Nanobody substitutions against a Chryseobacterium glyoxalase

This site on a glyoxalase from Chryseobacterium mixes nonpolar helical surface with loops that carry aspartates and exposed backbone groups. A binder has to cover the former without stripping water from polar groups it cannot pair with.

Target sequence: MLNKTDLRENLSIPASDDTGPIEVFQNQILRPVLKLQNEIFLMLFQDYAGSKIPDFNSLTTDKKINFIEQSLRKDHALRNIFIGMTIGMFTADEMKTYIPDKNVFNKRIITMLTERLKSQMKLM

Starting nanobody (VHH): QVQLQESGGGLVQPGGSLRLSCAASGDISRLNAMGWYRQSPGKQRELVATIFVHSPTGHVYSVKGRFTISRENAKNAWYLQMNSLKPEDTGVYYCHAFLRGSGDSWGQGTQVTVSS

Structure prediction before any mutation:
Amino acid sequence: MLNKTDLRENLSIPASDDTGPIEVFQNQILRPVLKLQNEIFLMLFQDYAGSKIPDFNSLTTDKKINFIEQSLRKDHALRNIFIGMTIGMFTADEMKTYIPDKNVFNKRIITMLTERLKSQMKLM
Amino acid sequence: QVQLQESGGGLVQPGGSLRLSCAASGDISRLNAMGWYRQSPGKQRELVATIFVHSPTGHVYSVKGRFTISRENAKNAWYLQMNSLKPEDTGVYYCHAFLRGSGDSWGQGTQVTVSS
């Protein structure tokens, strides 16, 4: 039987980065899920950015960074789509960890996605 | 607020075992995770093991595979089973409660000394 976790790459993350339980969940669960979904996050964000700024790809690096940060901070519809794409790949057990503290985990997901998009903006 | 009380530390020979206990009291309704940390002499405090309290699997983390965190639901108690102890495991071990909404609480610590 295929499991959702079978889709994920094993990441070698230094133990020193696991400073607490939220960081453990981030490194063991969120990072592999975000990597698995990376291509479709990029495609969807490129479509979103193009609809808001017709010449997004010709913006300076600083302007692209600012747009990414502002969009994920302020556009709740975009945030909810990306959060849904992330948590939809959770197992039932992972969802039980997420639900009682979803505001904390949602903030972590958005922060990680924002950094992931910023690090890959040359692909946009 | 959550109060934490550790016990079970002590002196043990290399290769030996200890079981640390952490009892939680007070307002535990917001408890989301429990962790064990250690601080070795001259080093920063580091996470040793953690467990999420709402997940059936607990999403358990253990630094060395020799340490097992477990829970006793009826007593609001968590345990750190430490097997095959080595001198580098010497340090003060702290129980830590993570509360929903980024709150936390620390125990006072219990000394573990692994020495011939």
């Amino acid at each position: 039987m295929l499991n959702k976790t079978d889709l994920r790459e094993n990441l070698s993350i230094p133990a020193s980065d696991d400073t607490g339980p939220i960081e453990v969940f981030q490194n063991q669960i969120l990072r592999p899920v975000l990597k698995l979904q990376n291509e479709i996050f990029l495609m969807l964000f490129q479509d979103y950015a193009g609809s808001k700024i017709p010449d997004f790809n010709s913006l300076t690096t600083d302007k692209k960074i600012n747009f990414i940060e502002q969009s994920l901070r302020k556009d709740h519809a975009l945030r909810n789509i990306f959060i849904g794409m992330t948590i939809g790949m959770f197992t039932a057990d992972e969802m039980k960890t997420y639900i009682p503290d979803k505001n904390v985990f949602n903030k972590r997901i958005i922060t990680m996605l924002t950094e992931r998009l910023k690090s890959q903006m040359k692909l946009m | 607020q959550v109060q934490l009380q550790e016990s079970g530390g002590g002196l043990v020979q290399p290769g030996g075992s200890l079981r640390l206990s952490c009892a939680a009291s007070g307002d535990i309704s917001r408890l989301n995770a429990m962790g064990w940390y250690r601080q070795s002499p001259g080093k920063q405090r580091e996470l040793v093991a953690t467990i999420f309290v709402h997940s059936p699997t607990g999403h358990v983390y253990s630094v060395k595979g020799r340490f097992t965190i477990s829970r006793e639901n009826a007593k609001n108690a968590w345990y750190l089973q430490m097997n095959s102890l080595k001198p580098e495991d010497t340090g003060v071990y702290y129980c830590h409660a993570f509360l929903r909404g980024s709150g936390d609480s620390w125990g006072q610590g219990t000394q573990v000394t692994v020495s011939s």

Numbering runs sequentially along each chain, not by an antibody scheme. All structures and outcomes here come from computational prediction, and none is measured.

At the start, the binder's A33, F52 and F98 gather around target P21, while framework residues Y37, L47 and Y61 meet the target's D18–T19 loop. Each step modifies the baseline, the best design up to that point.

Step 1. Consider P56→A in CDR2, where the proline rests against target D93. Predicted affinity falls far below the baseline's. No reliable pose emerges, so the cause is uncertain, though in this setting the proline's contact or its restraint on the loop may matter.

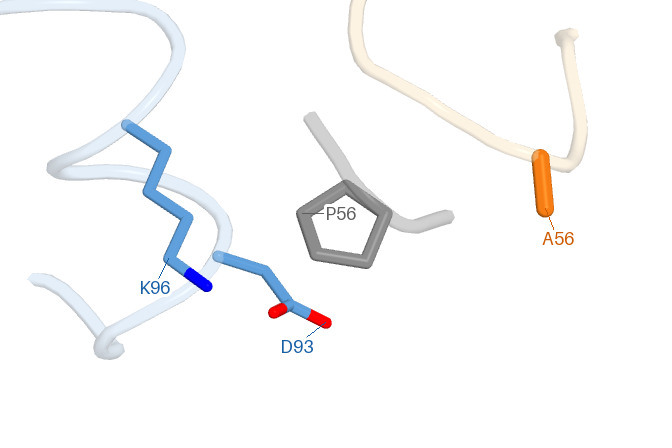
P56→A overlaid on the earlier pose near target D93 and K96, with the old side chain gray, the new one orange and target residues blue. Here and below, any dashes link polar atoms that lie close in one sampled model; the description keeps to bonds found in a majority of the models.

Step 2. A33→V in CDR1 comes with H54→F in CDR2. The alanine packs against target P21, and the histidine grazes target K96 and P100. Versus the baseline, the pair is predicted to bind far worse. The complex cannot be placed with confidence. Valine could crowd P21, but the two effects are inseparable.

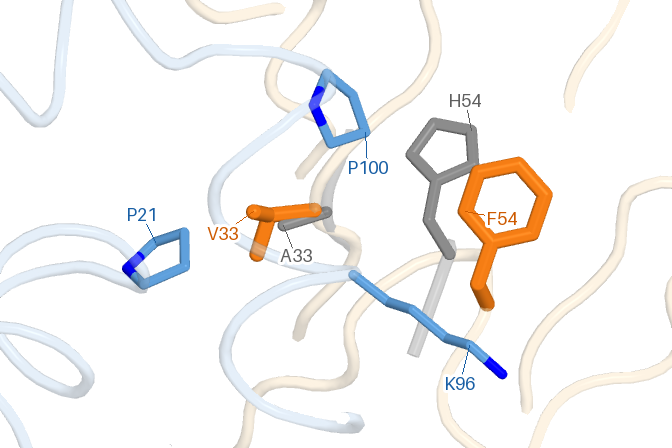
A33→V and H54→F overlaid on the earlier pose, with target P21, K96 and P100.

Step 3. F52→L replaces a CDR2 ring that contacts target P21, F25 and T97. The computed call is much worse, with no dependable pose. Leucine is still hydrophobic, which suggests that the ring's size and flat shape count.

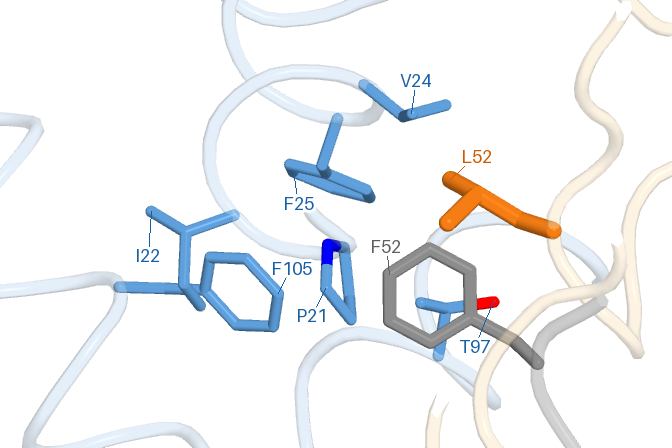
F52→L among target P21, F25, T97 and their neighbours.

Step 4. T57→H alters a CDR2 residue with no lasting target contact. The binder bearing it is predicted to underperform the baseline by a wide margin. Its pose is uncertain, and the contacts offer no explanation.

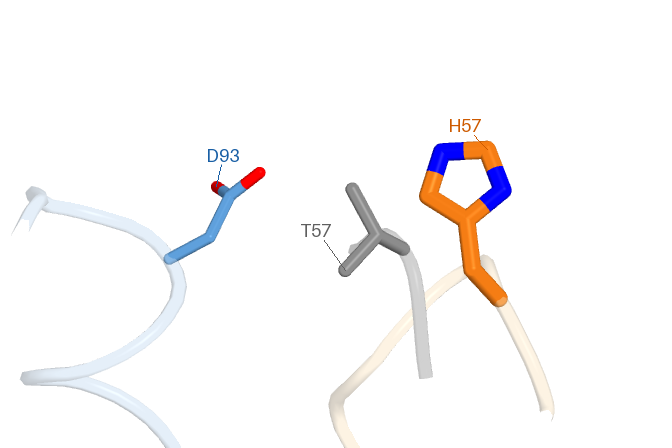
T57→H overlaid on the earlier pose near target D93.

Step 5. The substitution is N32→E, at a CDR1 position that brushes target T97, P100 and D101. Predicted binding weakens, and no clear pose is found. A carboxylate this close to D101 may be repelled.

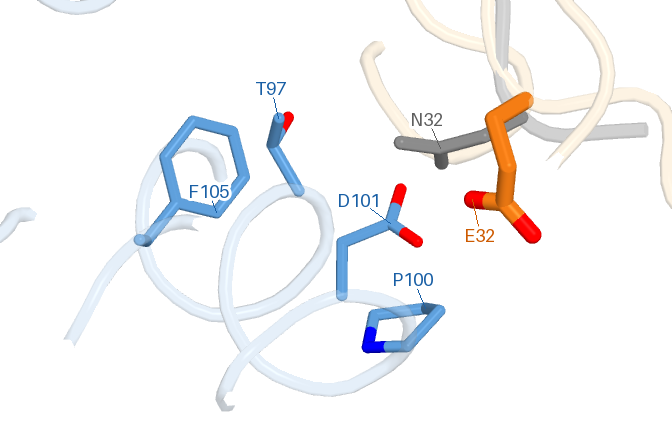
N32→E beside target T97, P100 and D101.

Step 6. Consider F52→Y with G101→S. The phenylalanine lies against target P21, F25 and T97, and the CDR3 glycine's backbone hydrogen-bonds to target D101. Modelled affinity drops sharply. With no trustworthy pose, neither substitution can be singled out.

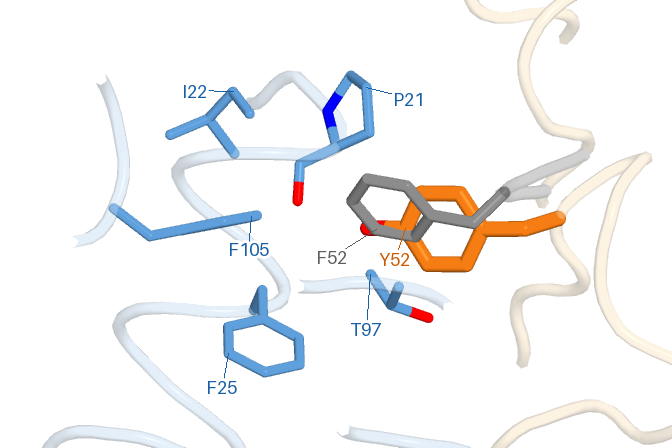
F52→Y with target P21, I22, F25, T97 and F105.

Step 7. R100→G removes a CDR3 arginine that only skims target P100 and D101. Versus the baseline, it is predicted to bind far better, and it becomes the new baseline. The glycine hardly meets D101, but the binder's R30 gains a salt bridge to that aspartate and Y61 now packs against target A15. Removing a bulky, poorly engaged cation plausibly lets a better-placed one reach the acid.

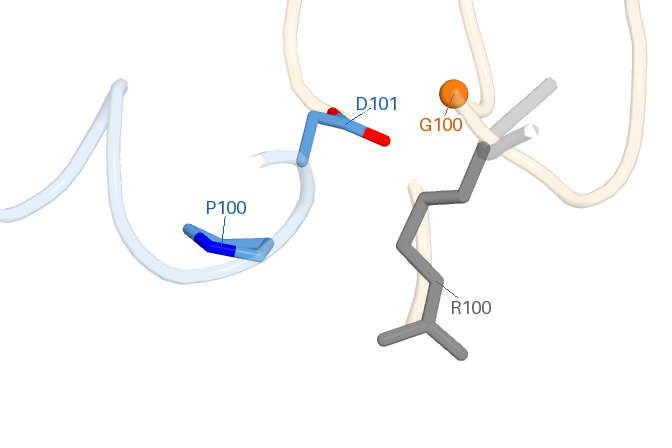
R100→G near target P100 and D101.

Step 8. F98→Q replaces a CDR3 ring that covers target P21 and I22. The computed call is worse. Glutamine makes only glancing contact with P21, and the binder's R30 loses its salt bridge, although its G101 gains a backbone hydrogen bond with target P100. That bond apparently cannot make up for these losses.

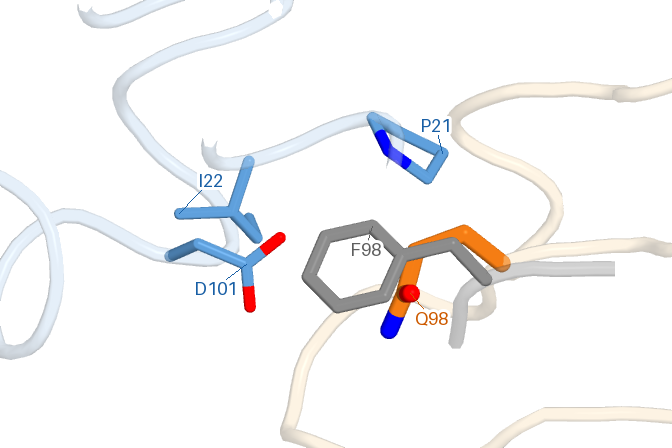
F98→Q with target P21, I22 and D101.

Step 9. H96→L and G101→Y both fall in CDR3, where the histidine packs against target P21 and the glycine backbone bonds to target D101. This binder is predicted to trail the baseline badly. Leucine keeps the P21 contact, but tyrosine loses the hydrogen bond. The binder's L47 shifts from target D18 to T19, and Y61 loses its packing and hydrogen bond with D18. The whole binder may be displaced, by either substitution or both.

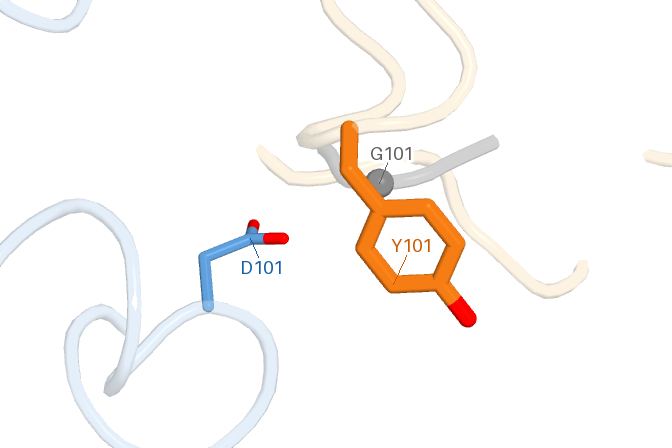
G101→Y beside target D101.

Step 10. The substitution is F52→Y alone, where the ring now contacts target P21, V24, F25 and T97. Predicted binding is weaker than the baseline's. Tyrosine hydrogen-bonds to the P21 backbone, and the binder's L47 and P56 gain packing on target T19 and D93. However, the V24 contact and the binder's R30 salt bridge disappear. Accommodating the hydroxyl seems to cost more than its bond returns.

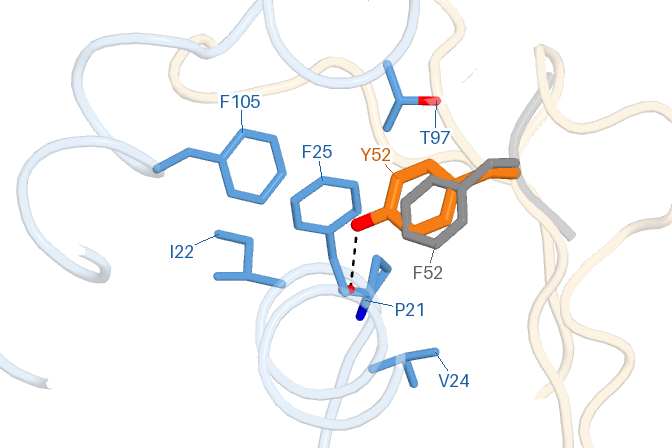
F52→Y among target P21, V24, F25 and T97.

Step 11. Consider F52→K, at the same ring on target P21, V24, F25 and T97. Expected affinity is greatly lowered, and no credible pose remains. A flexible, charged chain is probably a poor match for this largely nonpolar patch.

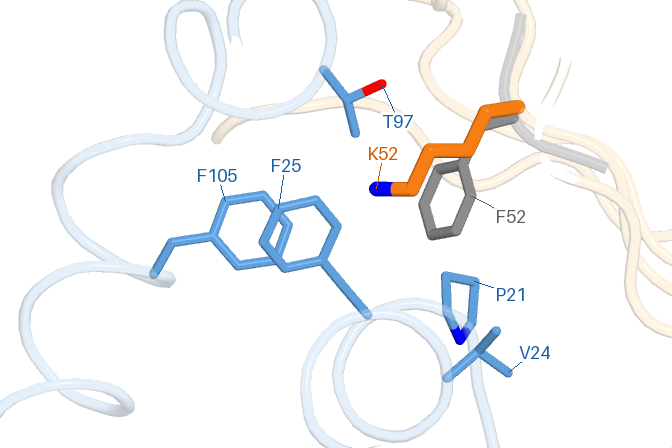
F52→K overlaid on the earlier pose, with target P21, V24, F25 and T97.

Step 12. R30→S in CDR1 accompanies L99→T in CDR3. The arginine forms the salt bridge to target D101, while the leucine has no steady contact. Versus the baseline, the pair is predicted to bind worse. Neither new residue engages the target, and the binder's G101 also loses its bond to D101. Leaving that aspartate without these partners is the likely cost, though the substitutions are not tested apart.

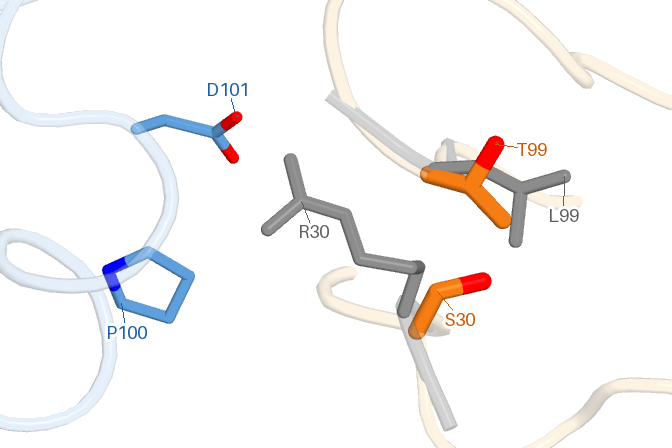
R30→S and L99→T near target P100 and D101.

Step 13. P56→A is paired with G58→A in CDR2. The proline now only grazes target D93, and the glycine has no persistent contact. The computed call is better, and both are carried forward. Neither alanine holds a target contact, while the binder's L47 gains one with target T19 and F52 loses V24. These shifts do not explain the gain, which may come from loop conformation. Given step 1, the effect of P56→A appears to depend on its background.

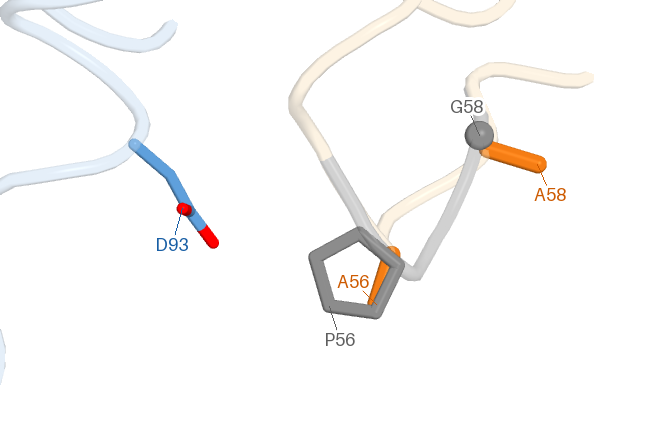
P56→A and G58→A near target D93.

Step 14. F52→I comes with L99→F. The ring at 52 contacts target P21, F25 and T97, and the leucine brushes target D101. The binder bearing both is predicted to fall well short of the baseline, with no settled pose. Loss of the ring would fit earlier steps, but L99→F may contribute.

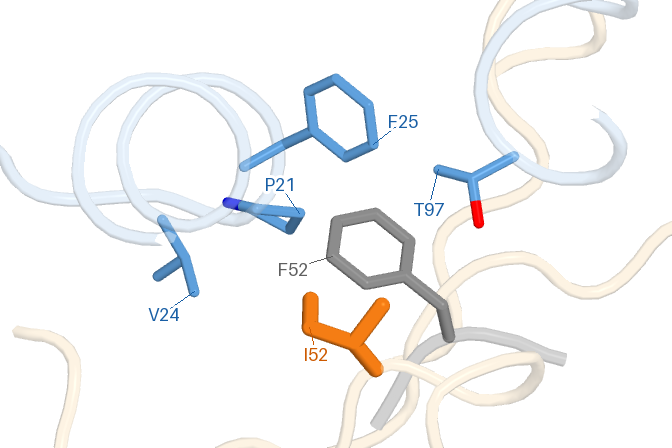
F52→I with target P21, V24, F25 and T97.

Step 15. The substitutions are R30→T and F52→N. The arginine bonds to the target P100 backbone and pairs with D101, while the ring covers target P21, F25 and T97. Predicted binding weakens greatly. No convincing pose is left, perhaps because a charged anchor and a nonpolar one go together.

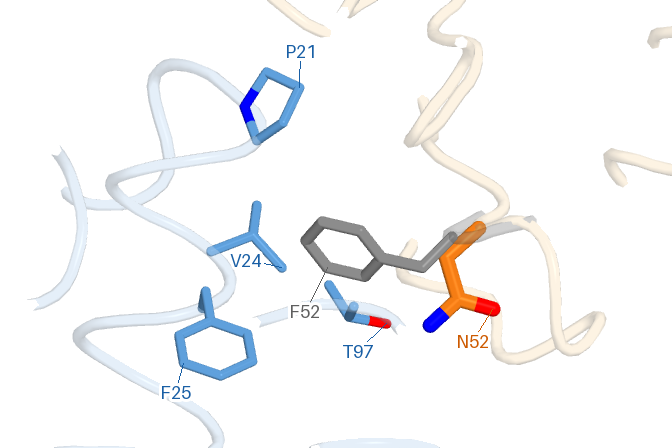
F52→N overlaid on the earlier pose, with target P21, V24, F25 and T97.

Step 16. Consider H54→K, where the histidine packs against target K96. Modelled affinity is lowered. The lysine contacts K96 and P100, and the binder's N32, F52 and S55 gain packing on target P100, V24 and D93, respectively. Yet the binder's G101 loses its bond to target D101. That loss, or the pairing of two lysines, may outweigh the added packing.

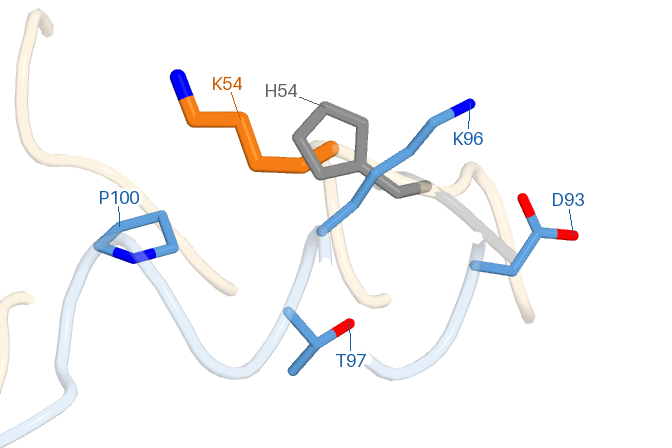
H54→K with target D93, K96, T97 and P100.

Step 17. F98→W and G101→S alter the ring on target P21 and I22 and the glycine whose backbone bonds to target D101. Versus the baseline, the pair is predicted to bind better, and both are kept. Tryptophan retains P21 and I22 and also reaches target F105. Serine preserves the backbone bond, while the binder's L47 lets go of target T19. Wider nonpolar coverage is a plausible reason, though neither substitution is isolated.

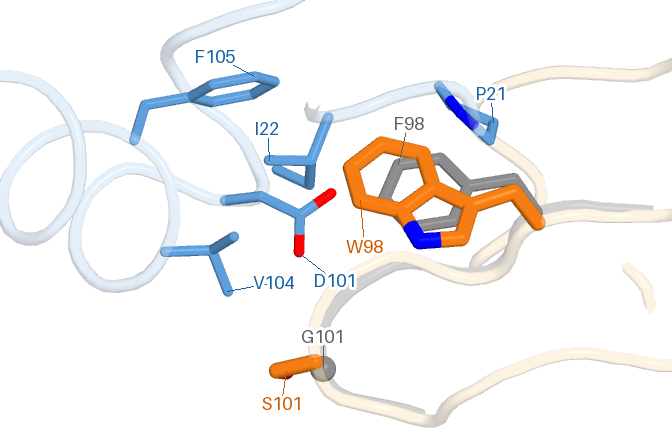
F98→W and G101→S with target P21, I22, D101, V104 and F105.

Step 18. H54→Y and W98→K replace the histidine on target K96 and the tryptophan on target P21, I22 and F105. The computed call is far worse. Tyrosine keeps K96. Lysine keeps I22 and forms a salt bridge with target D101, but gives up P21 and F105. The binder's S101 loses its bond to D101, while N32 gains packing on target T97 and P100, and L47 on T19. The new charge pair probably cannot replace the ring, although H54→Y may share the blame.

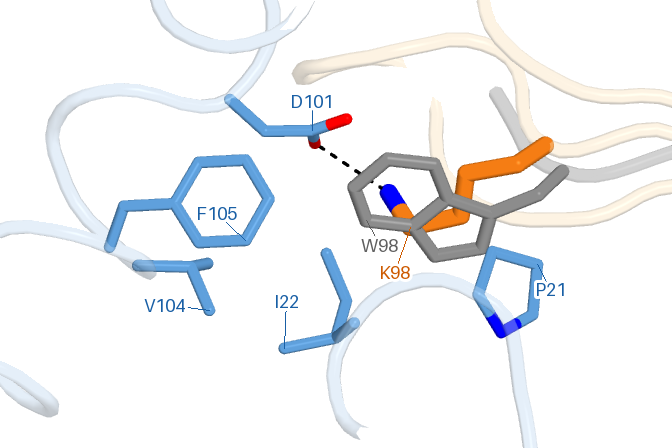
W98→K with target P21, I22, D101, V104 and F105.

Step 19. F52→L is made on the current baseline, where the ring contacts target P21, F25 and T97. This binder is predicted to underperform heavily. Leucine holds P21 and F25 but misses T97, suggesting that it cannot span the patch.

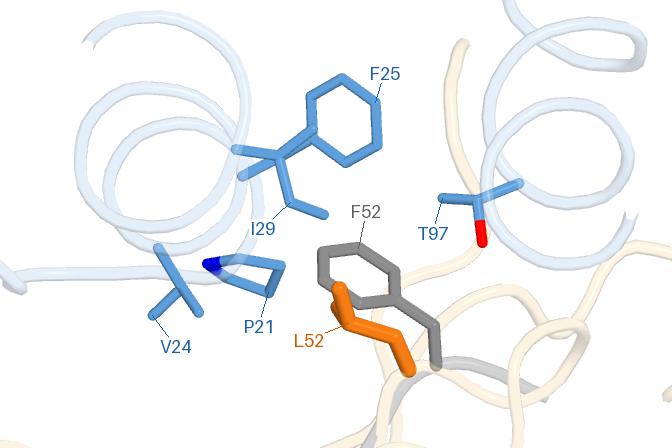
F52→L among target P21, V24, F25, I29 and T97.

The best design comes from step 17 and carries P56→A, G58→A, F98→W, R100→G and G101→S. Its modelled interface is confident, and it is predicted to bind far better than the start.

Final sequence: QVQLQESGGGLVQPGGSLRLSCAASGDISRLNAMGWYRQSPGKQRELVATIFVHSATAHVYSVKGRFTISRENAKNAWYLQMNSLKPEDTGVYYCHAWLGSSGDSWGQGTQVTVSS

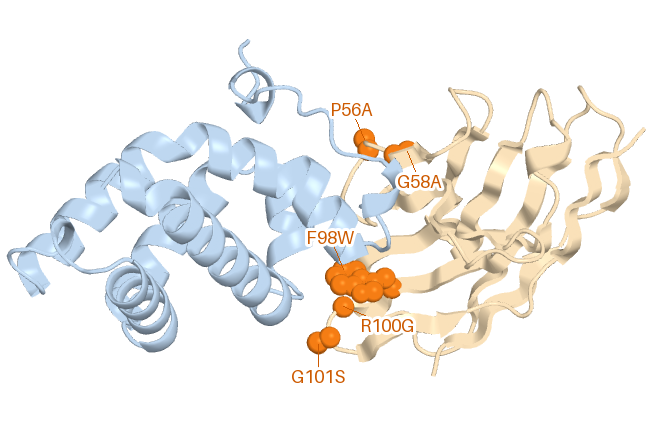
The final complex, with the target pale blue, the binder pale orange and side chains that differ from the start as orange spheres.

The predictions favor two aromatic side chains around target P21. Phenylalanine at binder position 52 extends to target F25 and T97, and every variant replacing it fares worse, even with tyrosine. Position 98 suits a large ring, with tryptophan reaching target I22 and F105. The binder's A33 and H96 complete the packing on P21.

At target D101, the predictions favor arginine at binder position 30, glycine at 100 and a small residue at 101 whose backbone can bond to the acid. The binder's neutral N32 also bonds to D101 and the target T97 backbone. Elsewhere, the best model has the binder's Y37 and Y61 bonding to target T19 and D18, T50 and H59 packing on V24, and H54 against K96, though most of these are untested.

The predictions argue against polar or charged replacements for either ring, an acid at binder position 32 and lysine at 54. They also discourage buying new contacts at the expense of those to target D101. Changes at binder positions 56–58 can matter with little direct contact, so each needs evaluating in its own background.